Engineer: How does a binder cover an exposed hydrophobic patch while also satisfying the acids and arginines around it? That is the problem at this site on a TonB family C-terminal domain-containing protein.

The target sequence is: MRTVEVPVAPGAIRLGAGMAGAPGESRAVGAPQPGCEDVIGYPESERQRGVTGAVVFRLRVSDDGRVVDARIVQPSGSFALDEAARRGVRRCRFVPALRDGVPVWGSRDYRVVFNLN

The starting minibinder, 94 residues long, is: DKPIEHNVRGLLRFLRDAKREEDIEFAKNYLTEYLKLNEDKDYLRKYAQALVKVYKELERKEGLSFEKFKELYKVGEKVFKEKGVPAEGVEEIN

Predicted complex (target, then binder):
């Protein structure tokens, strides 16, 4: 399982340019696009209440890097955080999986972390 | 209100507004995983009670249909039964 935290250190996803890899390269679904953490907004109600947490999704990512499904594997304990995370990750692009240098659909577990400091 | 009711209210309002099957399935998946990962039976009992209480409030005030609630509640009912947590049967709720 690969964990990606939000707000996490910026991960560079090169939209469009990084779809194909070197001949023979195989890799799992990679990092989200830069700015994905901004798309995953901290719900104001939860921020004001001091509610933090982490949610784990099983993401299905298309061969062009789009999130086509985000199933909860581990909820944070706050529905508002989990729904905000789901809504946000579905708007993000990810580095797609590769099989022998060709972009393919893939699944990966990703962790979204809501932190107030 | 209490933290449990706050979480339940968020879930049920989302269910009320859900139009796509995908969103309804998300709510069901959320509830299943949330309940399975919590081992405190007293907490789970309070959660079951909150589901019914908040449903009745939202049905009256905000138009959450019994059919949508029933679909979600049946998922929770399975988990409550598996964990030995007493909960109202779905047919008793109206």

Analyst: The binder's first two helices meet the target's I72, P75 and F79, with polar contacts on either side. Every structure and binding effect here is computed, so treat it as a plausible estimate and not a measurement. Each mutant is compared with the reference, the best design so far.

Engineer: In the binder, L11 on the first helix rests against target F79, and Y34 on the second against target P75 and G77. Would L11W/Y34K be predicted to bind more weakly than the start, or more strongly?

Analyst: Far more weakly, most likely. No reliable bound arrangement emerges. Tryptophan may crowd target F79, and lysine may replace the ring's packing poorly, but the two effects can't be separated.

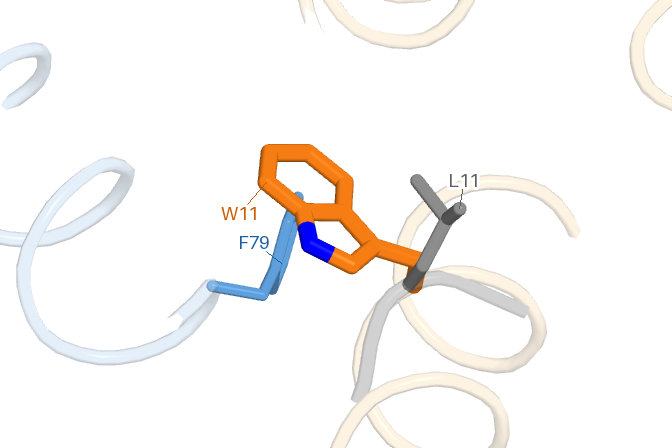
L11W beside target F79, overlaid on the reference pose, with the old side chain gray, the new one orange and the target blue. In every panel, a dashed line is a polar contact in that particular model; the text goes by what most predictions agree on, which may be fewer bonds.

Engineer: L11W/Y34Q alters the same contacts, with an uncharged residue at 34. Is its computed effect on affinity enhancing, neutral or detrimental?

Analyst: Strongly detrimental in the prediction, again without a dependable pose. Lysine's charge therefore can't explain both losses. The shared tryptophan is a suspect, though both mutants also lack Y34.

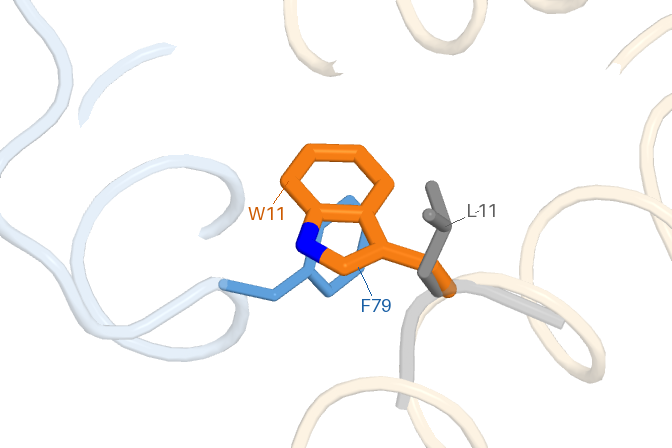
L11W and target F79, with this mutant placed on the reference pose.

Engineer: L11K/D23E changes that leucine on target F79 and a second-helix aspartate paired with target R86. Is the binder likely to be stickier?

Analyst: No, likely much less sticky, and its placement is uncertain. Lysine puts a charge at a hydrophobic contact, while glutamate's extra length could misalign the salt bridge.

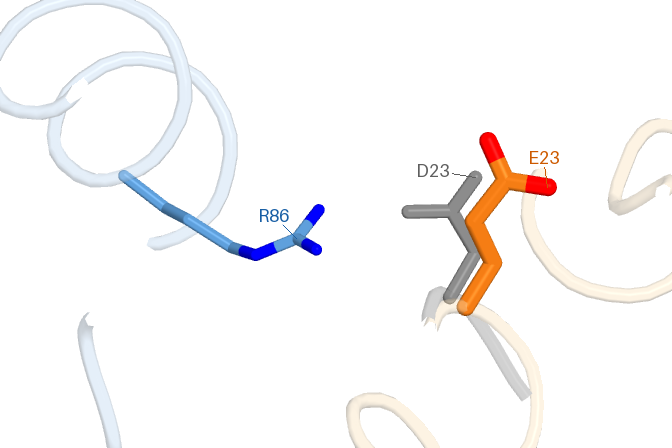
D23E near target R86, superimposed on the reference pose.

Engineer: Does L11K/D23A, which removes the acid facing target R86 altogether, bring about stronger modelled binding?

Analyst: No, predicted binding weakens sharply, with no trustworthy pose. The loss appears with or without an acid at 23, which casts suspicion on L11K without isolating it.

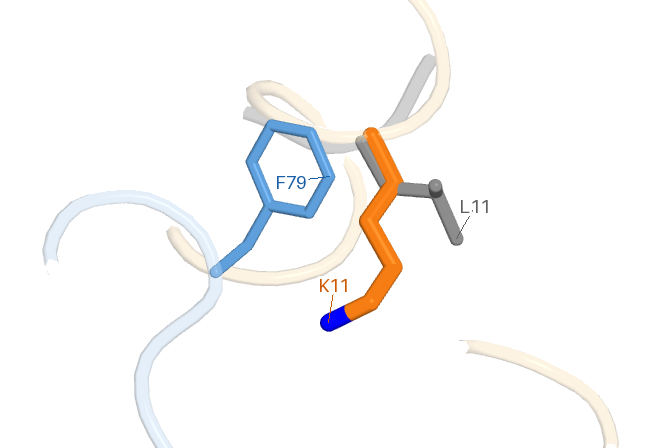
L11K next to target F79, shown on the reference pose.

Engineer: The binder's Y30, on the second helix, touches target I72, P75, F79 and D82 and hydrogen-bonds to the F79 backbone. Would Y30I be expected to bind more weakly or more strongly?

Analyst: More strongly, most likely, so it becomes the reference. Isoleucine keeps target I72, F79 and D82 but gives up P75 and the hydrogen bond. Binder N29 gains packing against target I72, and the backbone of binder E22 bonds to target R86, although binder F26 leaves target F79. A small resettling of the helix may outweigh the losses.

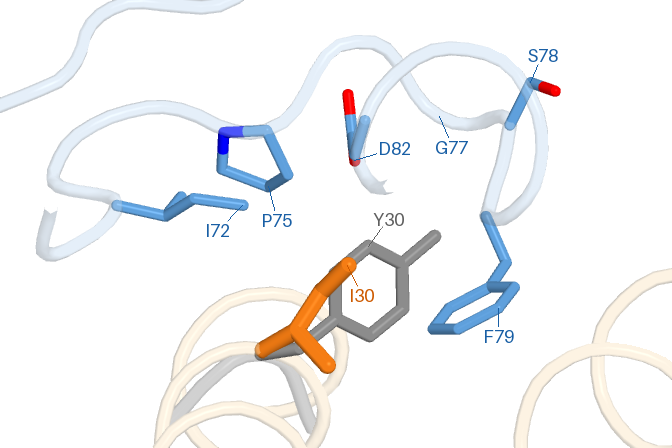
Y30I among target I72, P75, G77, S78, F79 and D82.

Engineer: With I30 in that spot, binder Y34 touches target P75 and G77 and bonds to D82 and the F79 backbone. How would you classify I30K/Y34L: enhancing, neutral or detrimental?

Analyst: Severely detrimental, as modelled, and no convincing complex forms. Burying lysine between hydrophobic side chains is probably costly even near target D82, and leucine can't make tyrosine's hydrogen bonds.

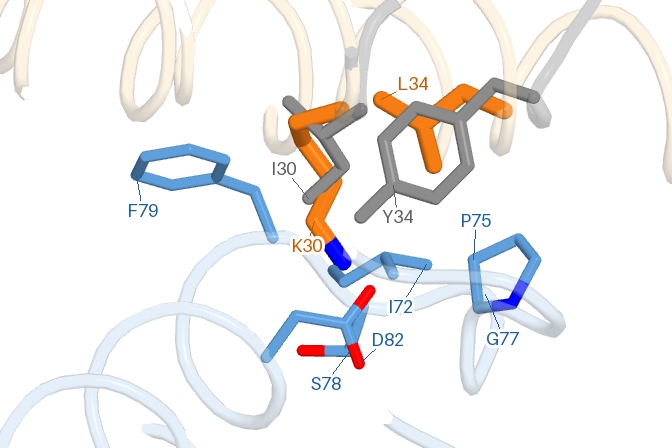
I30K/Y34L on the reference pose, with target I72, P75, G77, S78, F79 and D82.

Engineer: I30Y/L37A restores tyrosine where isoleucine meets target I72, F79 and D82, and shortens a second-helix leucine lying against target P75. Is that likely to be stickier?

Analyst: Yes, likely stickier, and it is the new reference. Y30 keeps those partners, adds target S78 and recovers its bond to the F79 backbone. Binder F26 returns to target F79, while A37 only grazes target P75 and Y34 leaves it. This design differs from the start by L37A alone, so alanine appears helpful alongside Y30, perhaps by giving the helix room to settle.

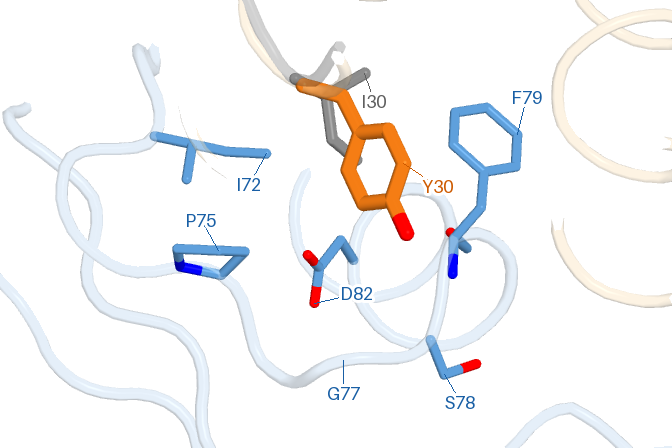
I30Y surrounded by target I72, P75, G77, S78, F79 and D82.

Engineer: Binder K61, on the third helix, and E91, in a loop, have no lasting contact with the target. Does K61E/E91F strengthen predicted binding?

Analyst: No, computed binding about matches the reference, which stays. Neither new side chain engages the target, presumably why such different chemistry matters so little.

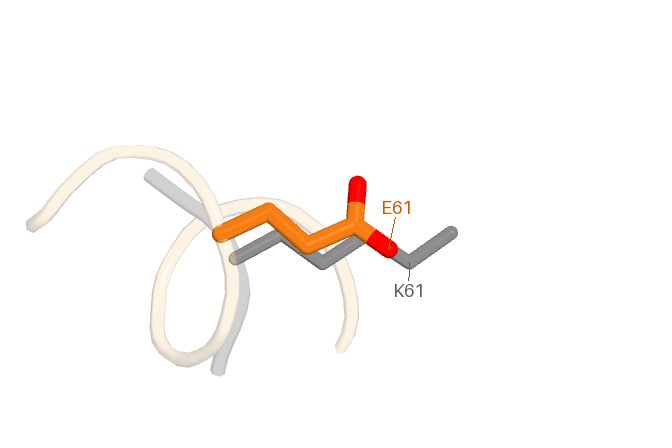
K61E, with no target residue near enough to draw.

Engineer: Would Y30L, replacing the ring that meets target I72, S78, F79 and D82, be predicted to bind more weakly or more strongly?

Analyst: More weakly, most likely. Leucine loses target S78 and the backbone hydrogen bond. Binder F26 and E33 lose packing on target F79 and I72, respectively, although binder N7 and Y34 now bond to the F79 backbone. Isoleucine also lacks tyrosine's bond yet is favored when L37 is present, so side-chain shape or the residue at 37 may make the difference.

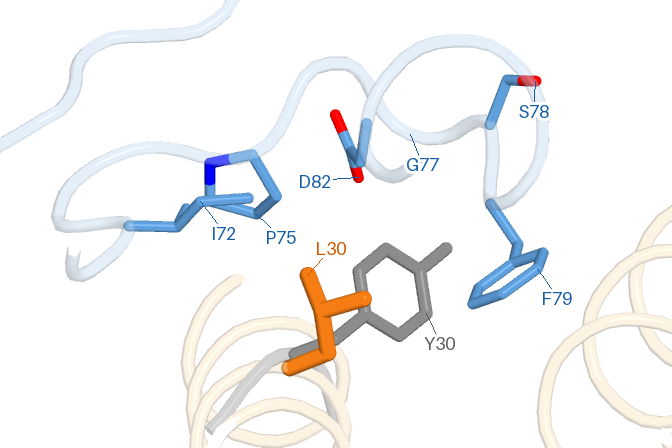
Y30L facing target I72, P75, G77, S78, F79 and D82.

Engineer: Binder N7, on the first helix, bonds to the backbone of target G77, and E33, on the second, lies against target I72 and P75. Is N7Q/E33I enhancing, neutral or detrimental?

Analyst: Highly detrimental, by prediction. Both new residues keep those contacts, but binder N29 loses its packing on target R71 and I72, and Y30 trades target S78 for P75 and a bond to D82. Branched isoleucine may disturb the helix's seating, though the contacts don't explain so large a drop.

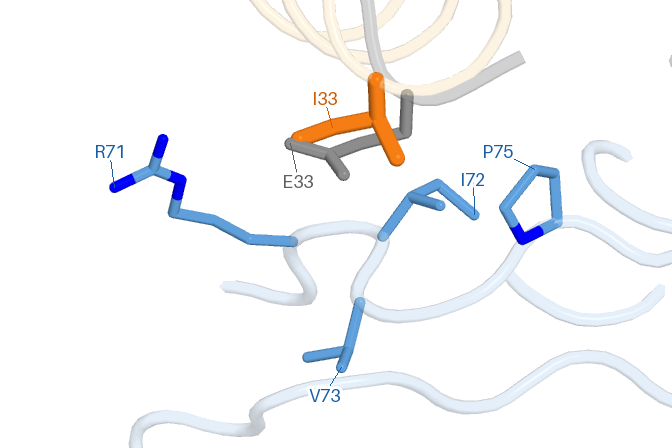
E33I alongside target R71, I72, V73 and P75.

Engineer: Binder G10, in the first helix, just brushes target F79, and the loop residue K19 has no regular target partner. Is G10N/K19E likely to make the binder stickier?

Analyst: No, likely unchanged, so neither substitution is kept. N10 skims target E46, F79 and A80, probably too lightly to matter, and E19 remains unengaged.

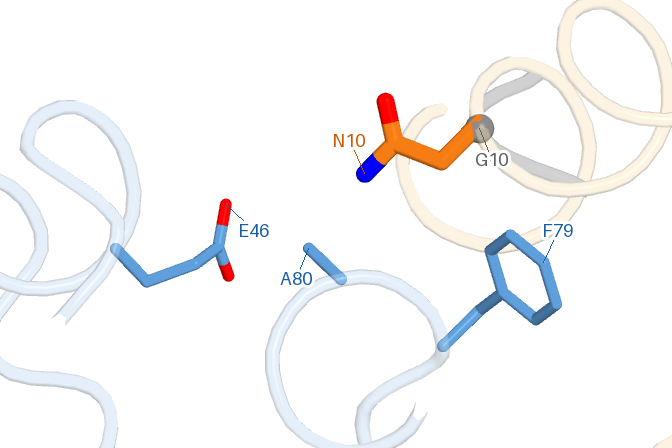
G10N near target E46, F79 and A80.

Engineer: The binder's F26, on the second helix, nestles among target I72, F79, E83 and R86. Is F26D expected to bring about stronger binding?

Analyst: No, modelled binding weakens greatly. Aspartate forms a salt bridge with target R87 but sits near the like charge of E83. The pose shifts, binder D23 loses its bridge to target R86, and binder H6 and F14 lose packing. A new ion pair apparently can't replace the ring's broad nonpolar surface.

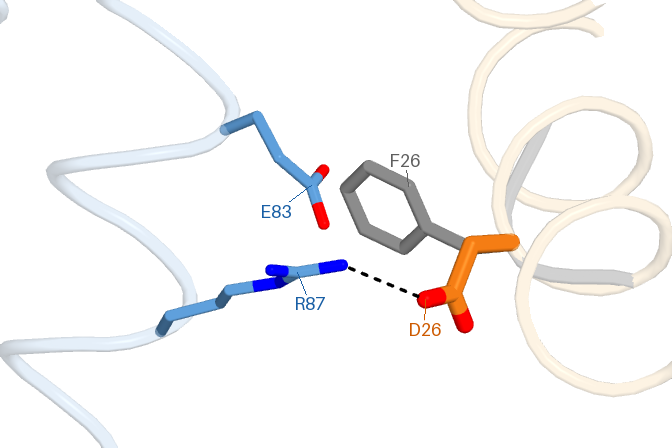
F26D with target E83 and R87, the old binder overlaid on the new pose.

Engineer: Binder N7 bonds to the backbone of target G77, and Y34 leans on the same glycine. Would N7D/Y34H be expected to bind more weakly or more strongly?

Analyst: More strongly, most likely, and both substitutions enter the reference. D7 bonds to the backbone of target F79 instead, while H34 stays on G77. A carboxylate is a good acceptor for a backbone NH, and a smaller ring may fit this target loop better, but neither can be credited alone.

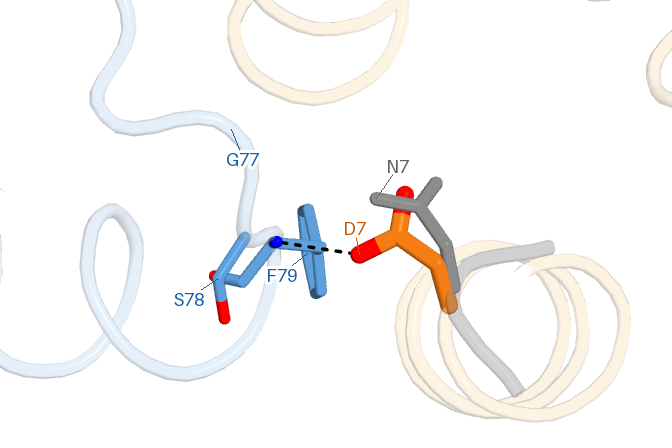
N7D beside target G77, S78 and F79.

Engineer: D42E/K61V changes two third-helix residues that make no consistent target contact. Would you call it enhancing, neutral or detrimental?

Analyst: Neutral, as computed, and the reference stands. The replacements also appear to lie outside the interface.

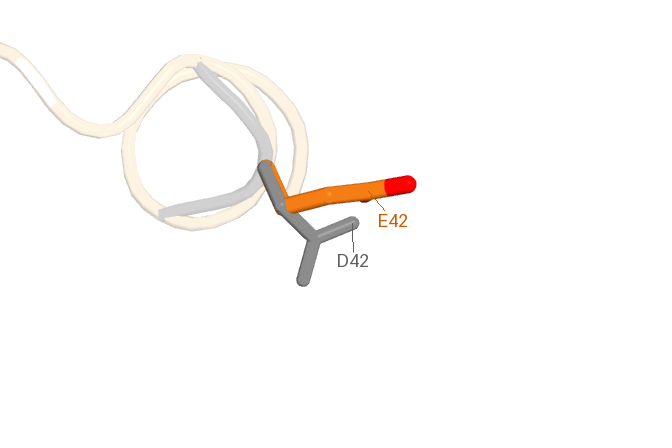
D42E, with no target residue within drawing distance.

Engineer: On the binder's second helix, E22 pairs with target R90, and F26 now touches target I72, F79, D82, E83 and R86. Is E22R/F26A likely to be stickier?

Analyst: No, likely far less sticky, with no credible docked arrangement. Arginine would face another positive charge and alanine would leave a gap, so either or both could be responsible.

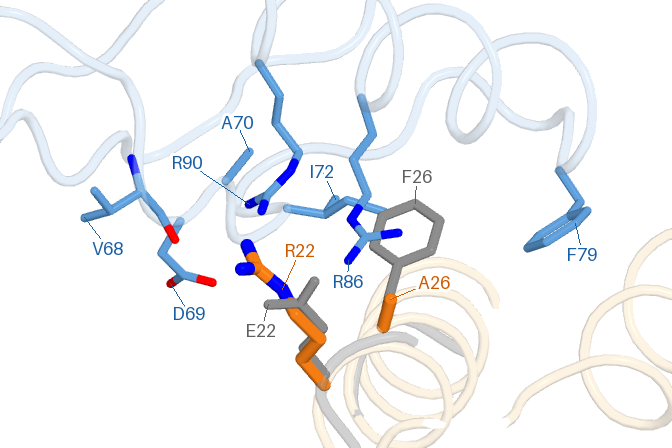
E22R/F26A on the reference pose, with target V68, D69, A70, I72, F79, R86 and R90.

Engineer: Binder P3, early in the first helix, makes only glancing contact with target R49. Does P3I give stronger predicted binding?

Analyst: No, binding is expected to be about the same. Isoleucine finds no stable partner, suggesting this position contributes little, and proline stays.

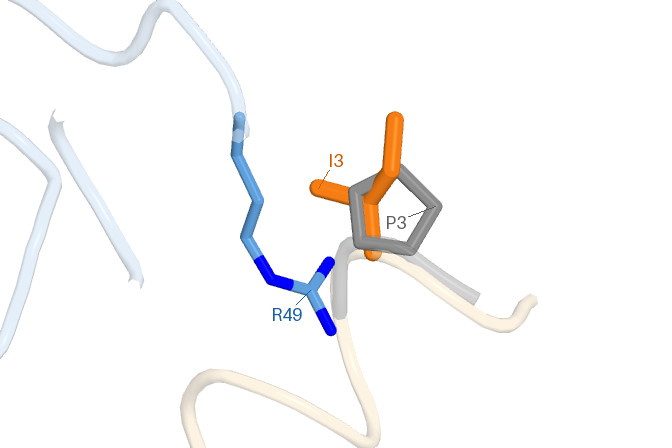
P3I and target R49.

Engineer: Which design comes out best overall?

Analyst: The one carrying N7D/Y34H/L37A. It is predicted to bind far better than the start, with a confidently modelled interface.

Its sequence is: DKPIEHDVRGLLRFLRDAKREEDIEFAKNYLTEHLKANEDKDYLRKYAQALVKVYKELERKEGLSFEKFKELYKVGEKVFKEKGVPAEGVEEIN

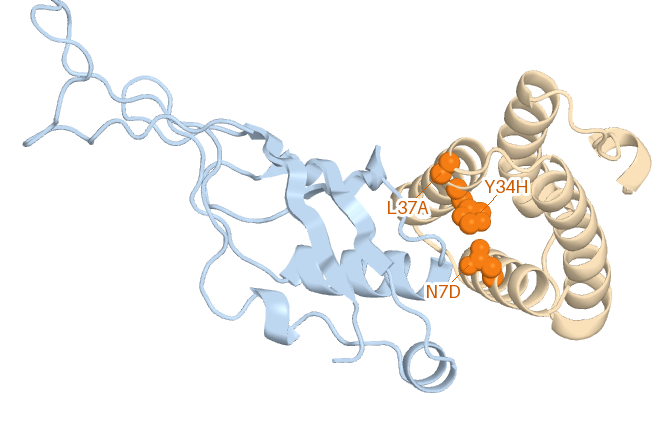
The whole final complex, target pale blue and binder pale orange, with side chains that differ from the start as orange spheres.

Engineer: What does this target want from a binder?

Analyst: The predictions favor a hydrophobic cover for target F79, made by binder L11, F14, F26 and Y30, with the last two also reaching target I72. At 30, tyrosine beats leucine alongside A37, while isoleucine beats tyrosine alongside L37, so judge that position together with its neighbors. Near the target's P75 to F79 loop, they favor a small residue at 37 and the pairing of aspartate at 7 with histidine at 34.

Around that core, the favored design keeps acids at 22 and 23 for target R90 and R86, H6 against target E46 and R49, and N29 and E33 on target I72. The predictions argue against aspartate at 26 and, less directly because the substitutions come in pairs, against lysine or tryptophan at 11, lysine at 30, N7Q/E33I and E22R/F26A. Substitutions at binder positions 3, 10, 19, 42, 61 and 91, which touch the target lightly or not at all, bring no predicted gain.